A patch of exposed isoleucines and phenylalanines ringed by lysines poses a double problem: a binder must cover the greasy side chains while leaving the charged tips in water or giving them partners. Here the patch lay on a helical face, beside a strand, of an addiction module antitoxin from the Bacteroidota/Chlorobiota group.

The target sequence, possibly one domain of the protein: MSYTVIIVKSAKKQIIKLPAFAIKEIFKKLIELETTPFPHGYKKLSGFENLYRVRVGQYRIIYYVDNNILIITVVKIGHRKDVYRL

The starting binder, a nanobody: QVQLQESGGGLVQPGGSLRLSCAASGFTVGDSVMSWVRQAPGEGREWVSTISRGDGGTYYADSVKGRFTIARDNVKNTLYLLMDSLKSDDTAVYYCARLSLDPDLRIYWGQGTQVTVSS

Folding the sequences together gives this model.
């Protein structure tokens, strides 16, 4: 089963500011998510339906999974210290 | 319309070499983060290599370091994977992938090209 990863515009703004090595690691993780939306080490975020995070080094990807249409929506990417702030 | 078309795969003996090409249209290869990803039969996708935008550098999986080289030609708008010292474990379908950051924020994939390394 294969998902399509889409990235919201605010997460795009977060990605383009990162060092090249971090963008490469994020790209690897997004590739993995398209076939494995709940990879080893994922966590469901409490208080939200279908919202999850995965770790990429010191960064976190926050994403929503829609299993009906097979879409993963990346809603936030940031350093682990900052990614959960409102 | 974004399109990625791989070519250059084939049958090669261990120790041999191949050059894969990924012809791109609808975007500029040099402005994008581009990767090679492979999938062996019955296995998941394995990241092989990434080239960053502009002069941001190249990255390789440990399994291919020193043997594979990712490169691009901005005049031909083409991504390459130069593969040397091929081993049977390199047998896979090789895909070109683009992480789009403008205007569509998603991953685009080519159709794949088969590389078979057998004695």
């Amino acid at each position: 089963m294969s998902y399509t990863v889409i990235i919201v515009k605010s997460a795009k703004k977060q990605i383009i500011k990162l060092p090249a090595f971090a963008i490469k690691e994020i790209f690897k993780k997004l590739i993995e998510l398209e076939t494995t939306p709940f990879p080893h080490g994922y966590k469901k975020l409490s208080g939200f339906e279908n919202l999850y995070r995965v770790r990429v080094g010191q960064y976190r990807i926050i994403y929503y999974v829609d299993n009906n249409i097979l879409i993963i929506t990346v809603v936030k990417i940031g350093h682990r210290k900052d990614v959960y702030r409102l | 319309q974004v399109q990625l078309q791989e070519s250059g795969g084939g049958l090669v003996q261990p120790g041999g070499s191949l050059r894969l090409s990924c012809a791109a249209s609808g975007f500029t290869v040099g402005d994008s983060v581009m990767s090679w990803v492979r999938q062996a039969p019955g296995e998941g996708r394995e990241w092989v290599s990434t080239i960053s935008r502009g002069d941001g550098g190249t990255y390789y999986a440990d399994s291919v370091k020193g043997r594979f080289t990712i490169a691009r030609d901005n005049v031909k708008n083409t991504l390459y994977l130069l593969m040397d010292s091929l081993k049977s474990d390199d047998t896979a379908v090789y895909y070109c992938a683009r992480l789009s950051l403008d205007p569509d924020l998603r991953i685009y994939w080519g159709q794949g090209t088969q590389v078979t390394v057998s004695s």

All structures and binding outcomes here were predicted by a model, not measured. Residues are numbered sequentially along each chain, not by an antibody scheme.

At the start, the binder's V33 and S35 in CDR1 and A97, L99 and I107 in CDR3 surrounded target F27. Its W47, T50 and Y59 lay against target K24, while CDR3 also reached target I7, K12, I15 and I16. Each variant was compared with its parent, the best design up to that point.

The replacements V33L and R106Y made the nanobody far less likely to bind, by the model. V33 had rested on target I23 and F27, while R106 in CDR3 only grazed target T4 and V5. The variant could not be placed reliably. Leucine may have crowded a space suited to valine, though the tyrosine could also have been responsible.

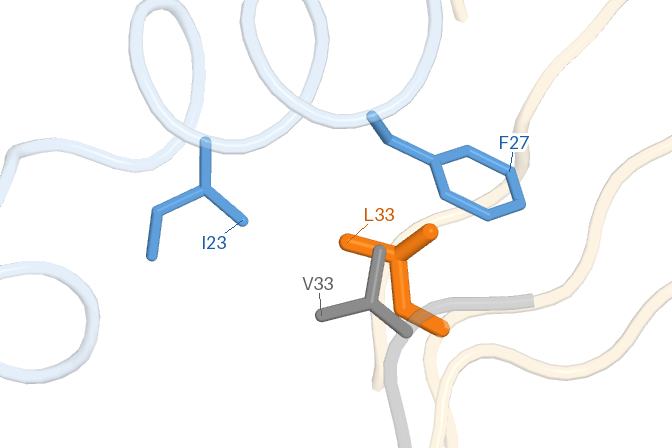
V33L is shown beside target I23 and F27, with the old side chain gray, the new one orange and the target's residues blue. Dashes in these pictures mark polar contacts in a single prediction; the discussion ignores those that don't recur across predictions.

With P103Y in CDR3, computed binding went up. Proline had made no steady contact, and tyrosine only brushed target K12, while the binder's D102 traded its salt bridge with that lysine for a backbone hydrogen bond. So little new contact suggests that removing proline's constraint let the loop settle differently. This variant became the parent.

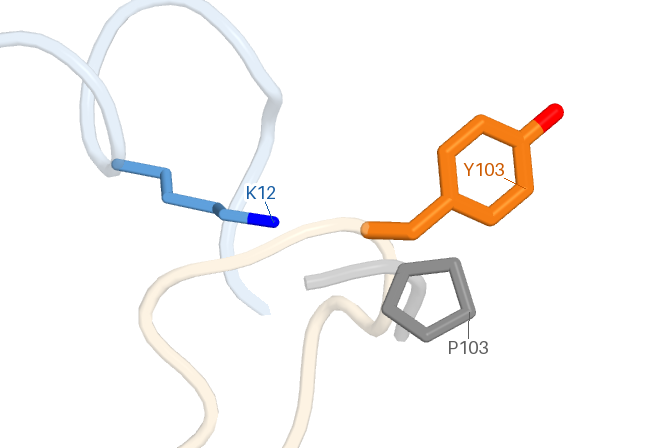
P103Y is shown beside target K12.

D102K and L105A, both in CDR3, sent computed binding sharply up. K102 kept the backbone hydrogen bond to target K12. A105 kept the backbone pairing with target I7 but gave up leucine's contact with target K9, and the binder's R53 gained a hydrogen bond to the backbone of target I16. A smaller residue may have seated the loop better, although the charge reversal could also have contributed. Both were carried forward.

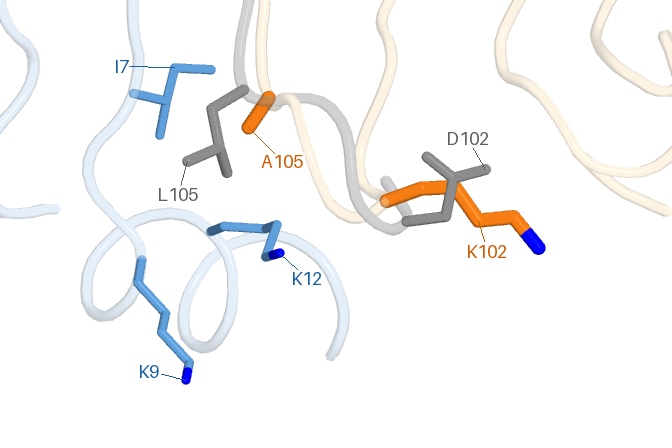
L105A and D102K appear with target I7, K9 and K12.

S35K with R98T brought computed binding steeply down, leaving no dependable pose. S35 had sat against target F27, which R98 in CDR3 scarcely reached. A long, charged lysine probably fitted poorly where a small serine had met the ring, though its effect was not isolated.

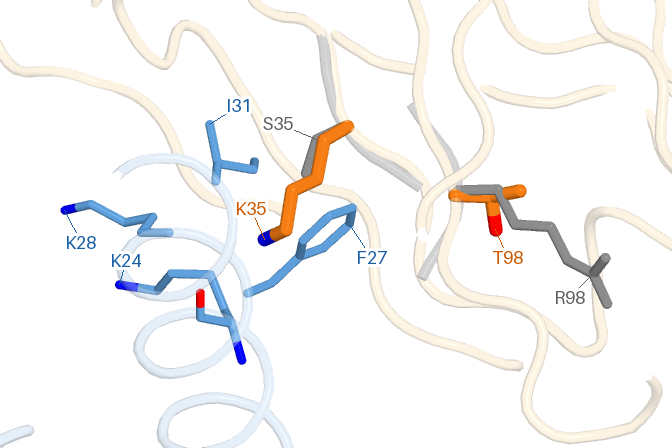
S35K and R98T are laid onto the parent's pose near target K24, F27, K28 and I31.

The variant carrying T50N and L101Q was much less likely to bind, by the model. T50 in CDR2 had contacted target K24, and L101 in CDR3 had covered target I15 and I16. No convincing complex emerged. Isoleucine side chains offer an amide no hydrogen bonds, so glutamine was plausibly a poor substitute.

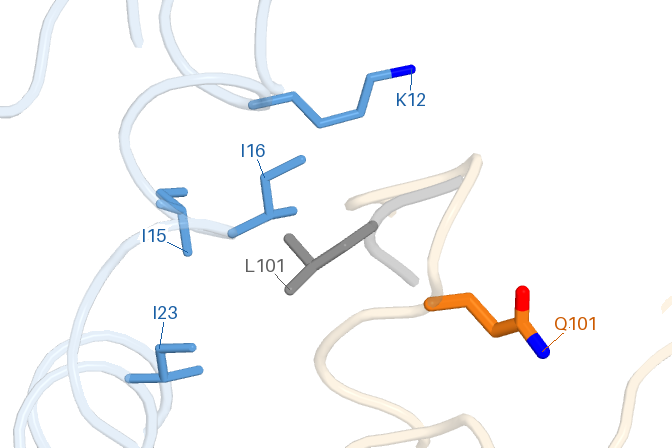
L101Q is overlaid on the parent's pose with target K12, I15, I16 and I23.

With L99D and L101N, computed binding went far down. These CDR3 leucines had covered target F27, I15 and I16, and without them the model found no trustworthy arrangement. Stripping water from a carboxylate or an amide is costly, and this hydrocarbon surface presumably offered little in return.

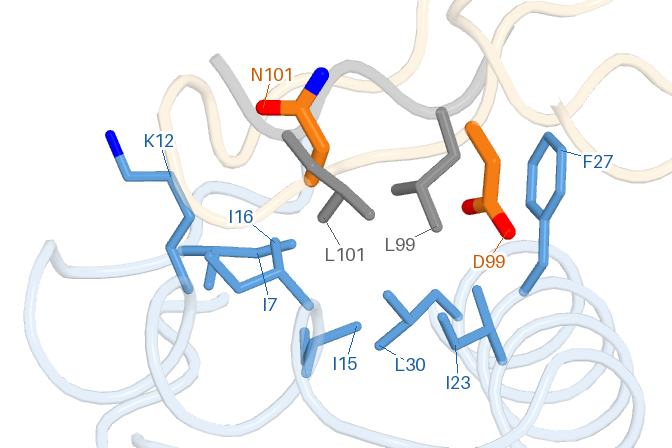
L99D and L101N are set on the parent's pose among target residues including I15, I16 and F27.

Pairing S35F with Y103Q made binding far less likely, by the model. The serine had adjoined target F27 and the tyrosine had skimmed target K12, but the new contacts could not be assigned. Phenylalanine is hydrophobic, so if it shared a problem with lysine at position 35, that problem was probably size.

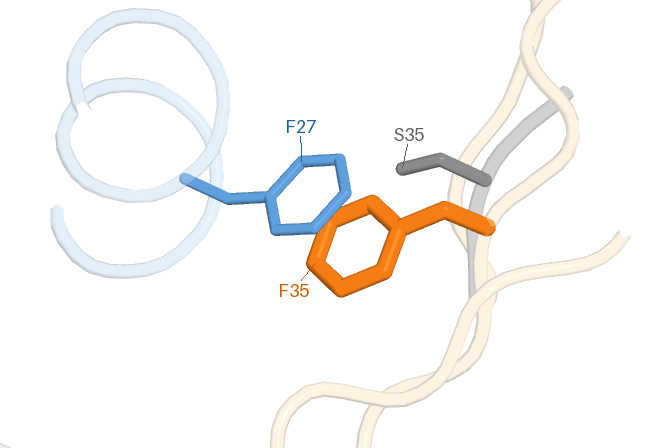
S35F is drawn with target F27.

After V29L and A105L, computed binding dropped a long way. Position 29 in CDR1 made no steady contact either way, and L105 held the same contacts as alanine with target I7 and K12. Elsewhere, target I23 passed from the binder's V33 to its L101, and R53 lost its bond to target I16. Bulk at 105 may have shifted the binder, though V29L could have acted indirectly.

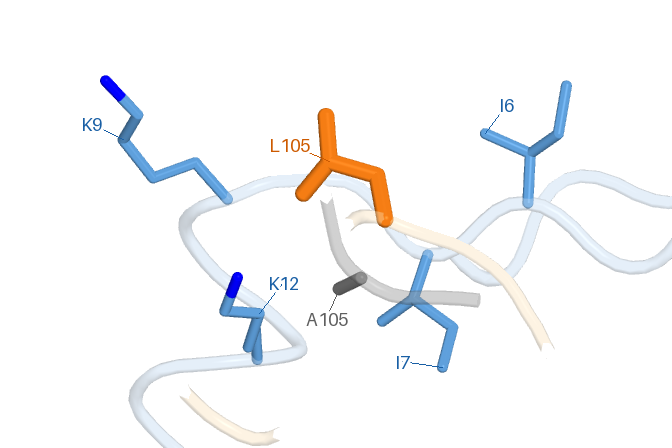
A105L appears alongside target I6, I7, K9 and K12.

S35L and Y59W left the nanobody much less likely to bind, by the model, and its placement uncertain. In the parent, S35 met target F27, while Y59 in CDR2 lay on target F21 and K24 and hydrogen-bonded to the F21 backbone. Crowding at 35, or exchanging tyrosine's hydroxyl for a broader ring, could explain the result.

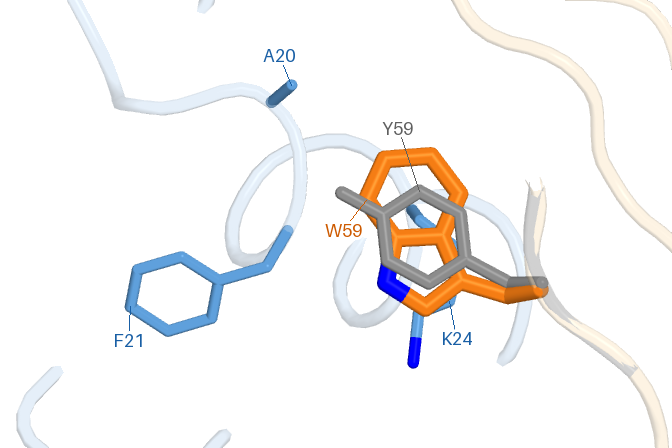
Y59W is laid onto the parent's pose beside target A20, F21 and K24.

With S35F and A105S, computed binding fell heavily. Neither the contact of S35 with target F27 nor the pairing of A105 with target I7 could be traced in a reliable pose. Serine is only a little larger than alanine, so suspicion again fell on the bulk at 35.

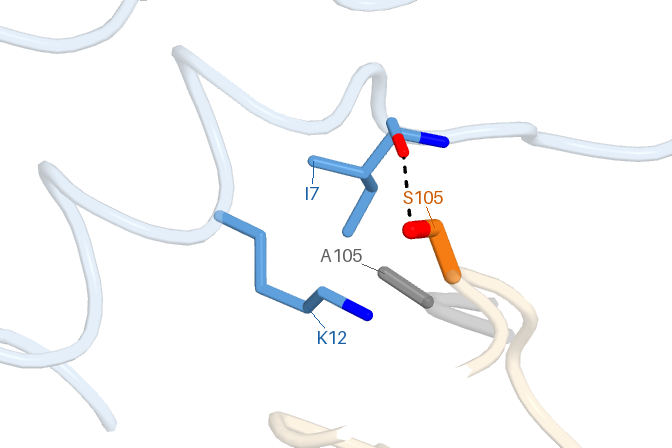
A105S is shown with target I7 and K12.

Y59Q together with L99I drove computed binding far down, and the model could not settle on a complex. Glutamine lacks the ring that Y59 had laid against target F21 and K24. Isoleucine branches closer to the backbone than leucine and may have met target F27 awkwardly. Either change could have mattered.

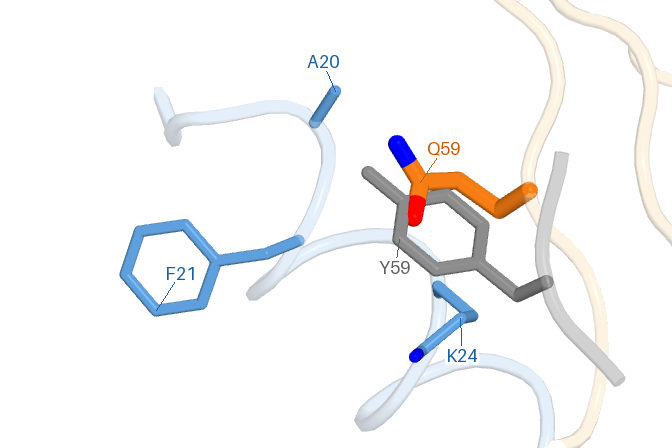
Y59Q is drawn near target A20, F21 and K24.

G56N and I107V gave a variant far less likely to bind, by the model. Position 56 in CDR2 still only grazed target A20. I107 had spanned target F27, L30 and I31, whereas valine reached only F27, and the binder's R53 lost its bond to target I16. The shorter reach along the helix seems the likelier cause.

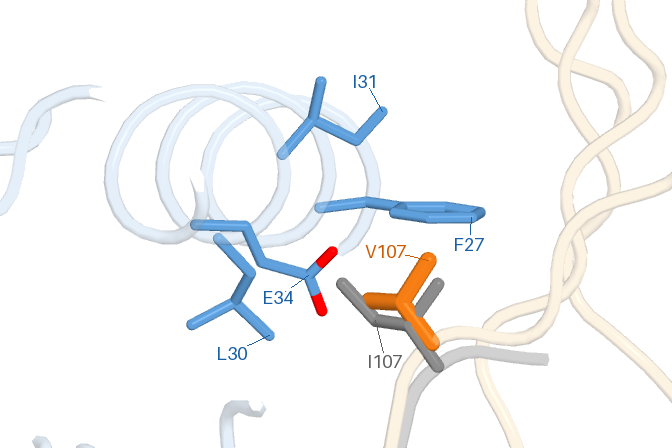
I107V appears with target F27, L30, I31 and E34.

R98L and A105G moved computed binding up. L98, like the arginine, hardly touched target F27. G105 kept the backbone pairing with target I7 but shed alanine's packing on target I7 and K12, and the binder's K102 lost its bond to K12. These losses do not explain the gain, though glycine's flexibility may have eased the pairing. This variant became the parent.

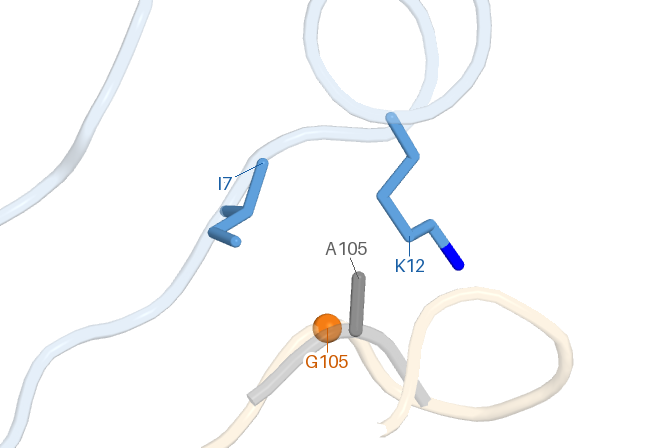
A105G is shown next to target I7 and K12.

R53K in CDR2 left computed binding about level. Arginine's hydrogen bond to the backbone of target I16 disappeared, and lysine made no lasting contact. The bond therefore seemed dispensable, and its loss in other variants may have been a symptom of a shifted pose. The parent kept R53.

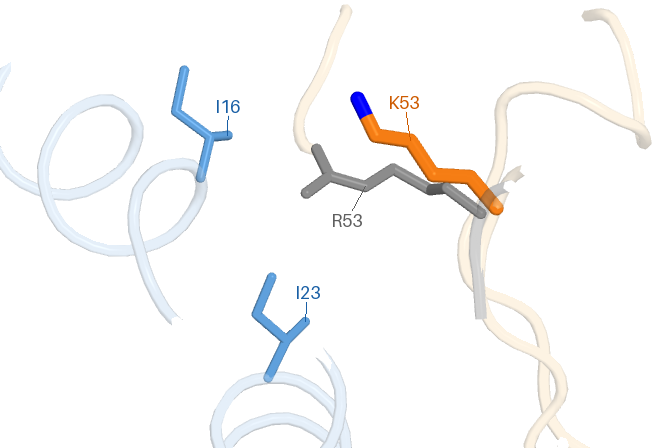
R53K is drawn with target I16 and I23.

M34G in CDR1 made the nanobody less likely to bind, by the model. Both residues barely reached target F27, yet the binder's V33, R53 and I107 lost contacts with target I23, I16 and E34, respectively. This methionine usually points into a nanobody's core, so removing it probably loosened support for the loops.

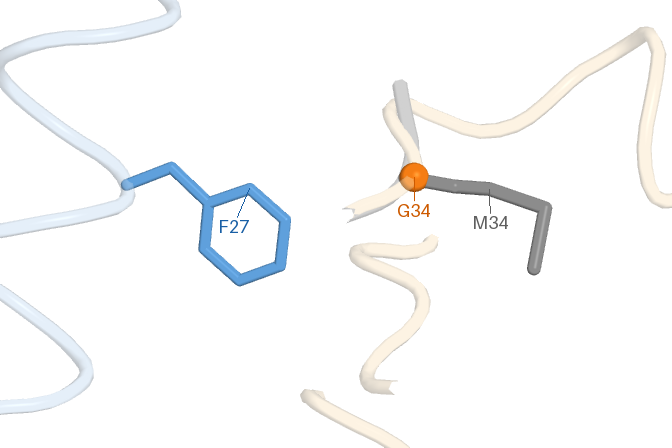
M34G is shown near target F27.

Combining L98R and G105P left the variant far less likely to bind, by the model. L98 had only brushed target F27, and G105 had paired with the backbone of target I7, but no reliable complex remained. Arginine at 98 had allowed a well-defined pose in earlier parents, so proline seems the likelier cause: its ring stiffens the backbone and leaves no amide hydrogen to donate to a neighboring strand.

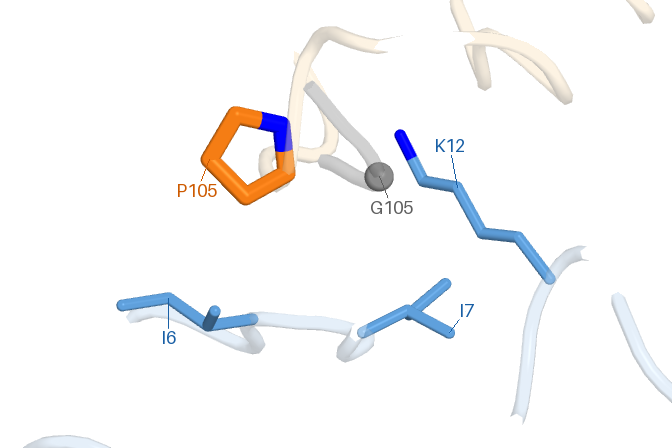
G105P is shown with target I6, I7 and K12.

With G56L and D104M, computed binding went down. L56 remained at the fringe of target A20, M104 in CDR3 lost aspartate's faint contacts with target I7 and K12, and the binder's L101 gained contact with K12. These small shifts explain little, although both replacements added hydrophobic surface that found no real partner on the target.

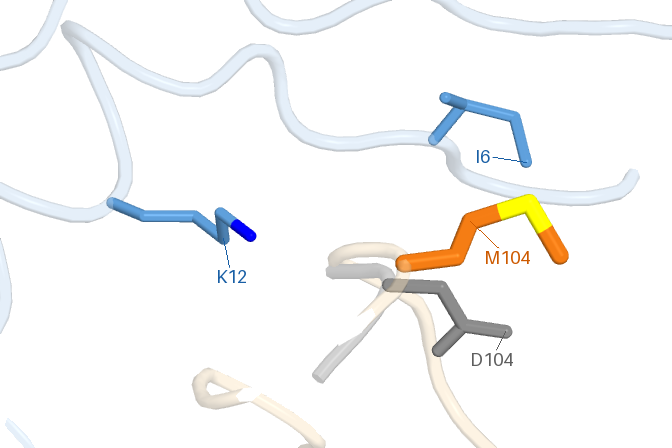
D104M appears beside target I6 and K12.

L99W made binding less likely, by the model. Leucine had contacted only target F27, whereas tryptophan also reached target I7, I15, I23, I26 and L30. However, the binder's V33, A97 and L101 lost their hold on target I23, F27 and I16, respectively. The large ring apparently gained its contacts at its neighbors' expense, and L99 stayed.

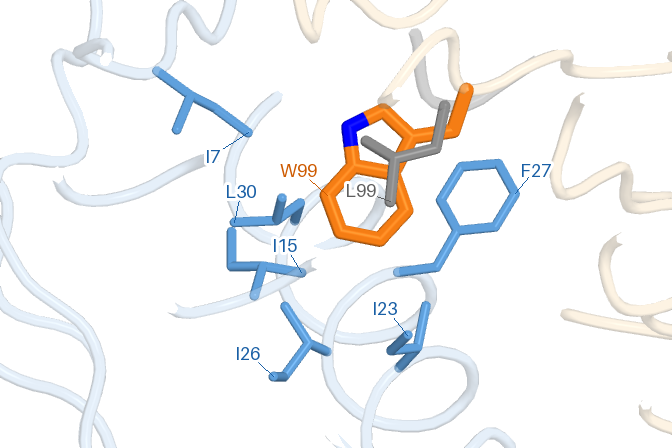
L99W is drawn among target I7, I15, I23, I26, F27 and L30.

The best design overall carried R98L, D102K, P103Y and L105G relative to the start. It was far more likely to bind, by the model, and its interface was predicted with confidence.

Its sequence: QVQLQESGGGLVQPGGSLRLSCAASGFTVGDSVMSWVRQAPGEGREWVSTISRGDGGTYYADSVKGRFTIARDNVKNTLYLLMDSLKSDDTAVYYCALLSLKYDGRIYWGQGTQVTVSS

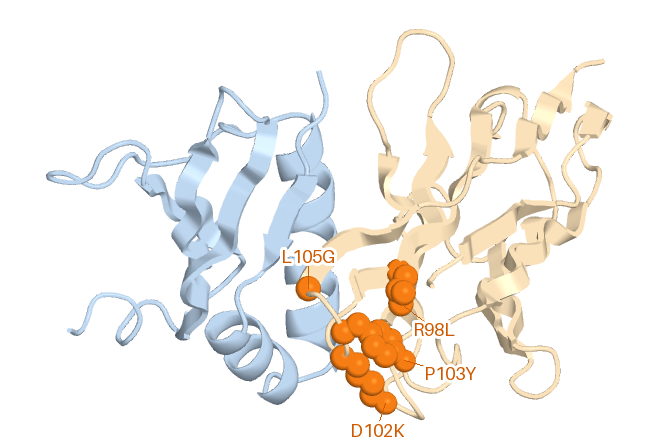
The whole final complex is shown with the target pale blue, the binder pale orange and the side chains that differ from the start as orange spheres.

The predictions favored a close, mostly hydrophobic fit around target F27, built from the binder's V33, a small S35, A97, L99 and an I107 long enough to reach target L30 and I31. Around that center, L101 covered target I15 and I16, Y59 offered a ring and a hydrogen bond to target F21, W47 and T50 flanked target K24, and W109 met target I31 and E34.

Near the target's strand, the model preferred backbone hydrogen bonds, with glycine or alanine at binder position 105 pairing with target I7, and Y103 bonding to target K12. It disfavored tryptophan at 99 and glycine at 34, each tested alone. Paired replacements further suggested avoiding bulk at 35, polar residues at 99 and 101, a shorter side chain at 107, and leucine or proline at 105. Across the series, side chains sized to their spaces appeared to matter more than added contacts.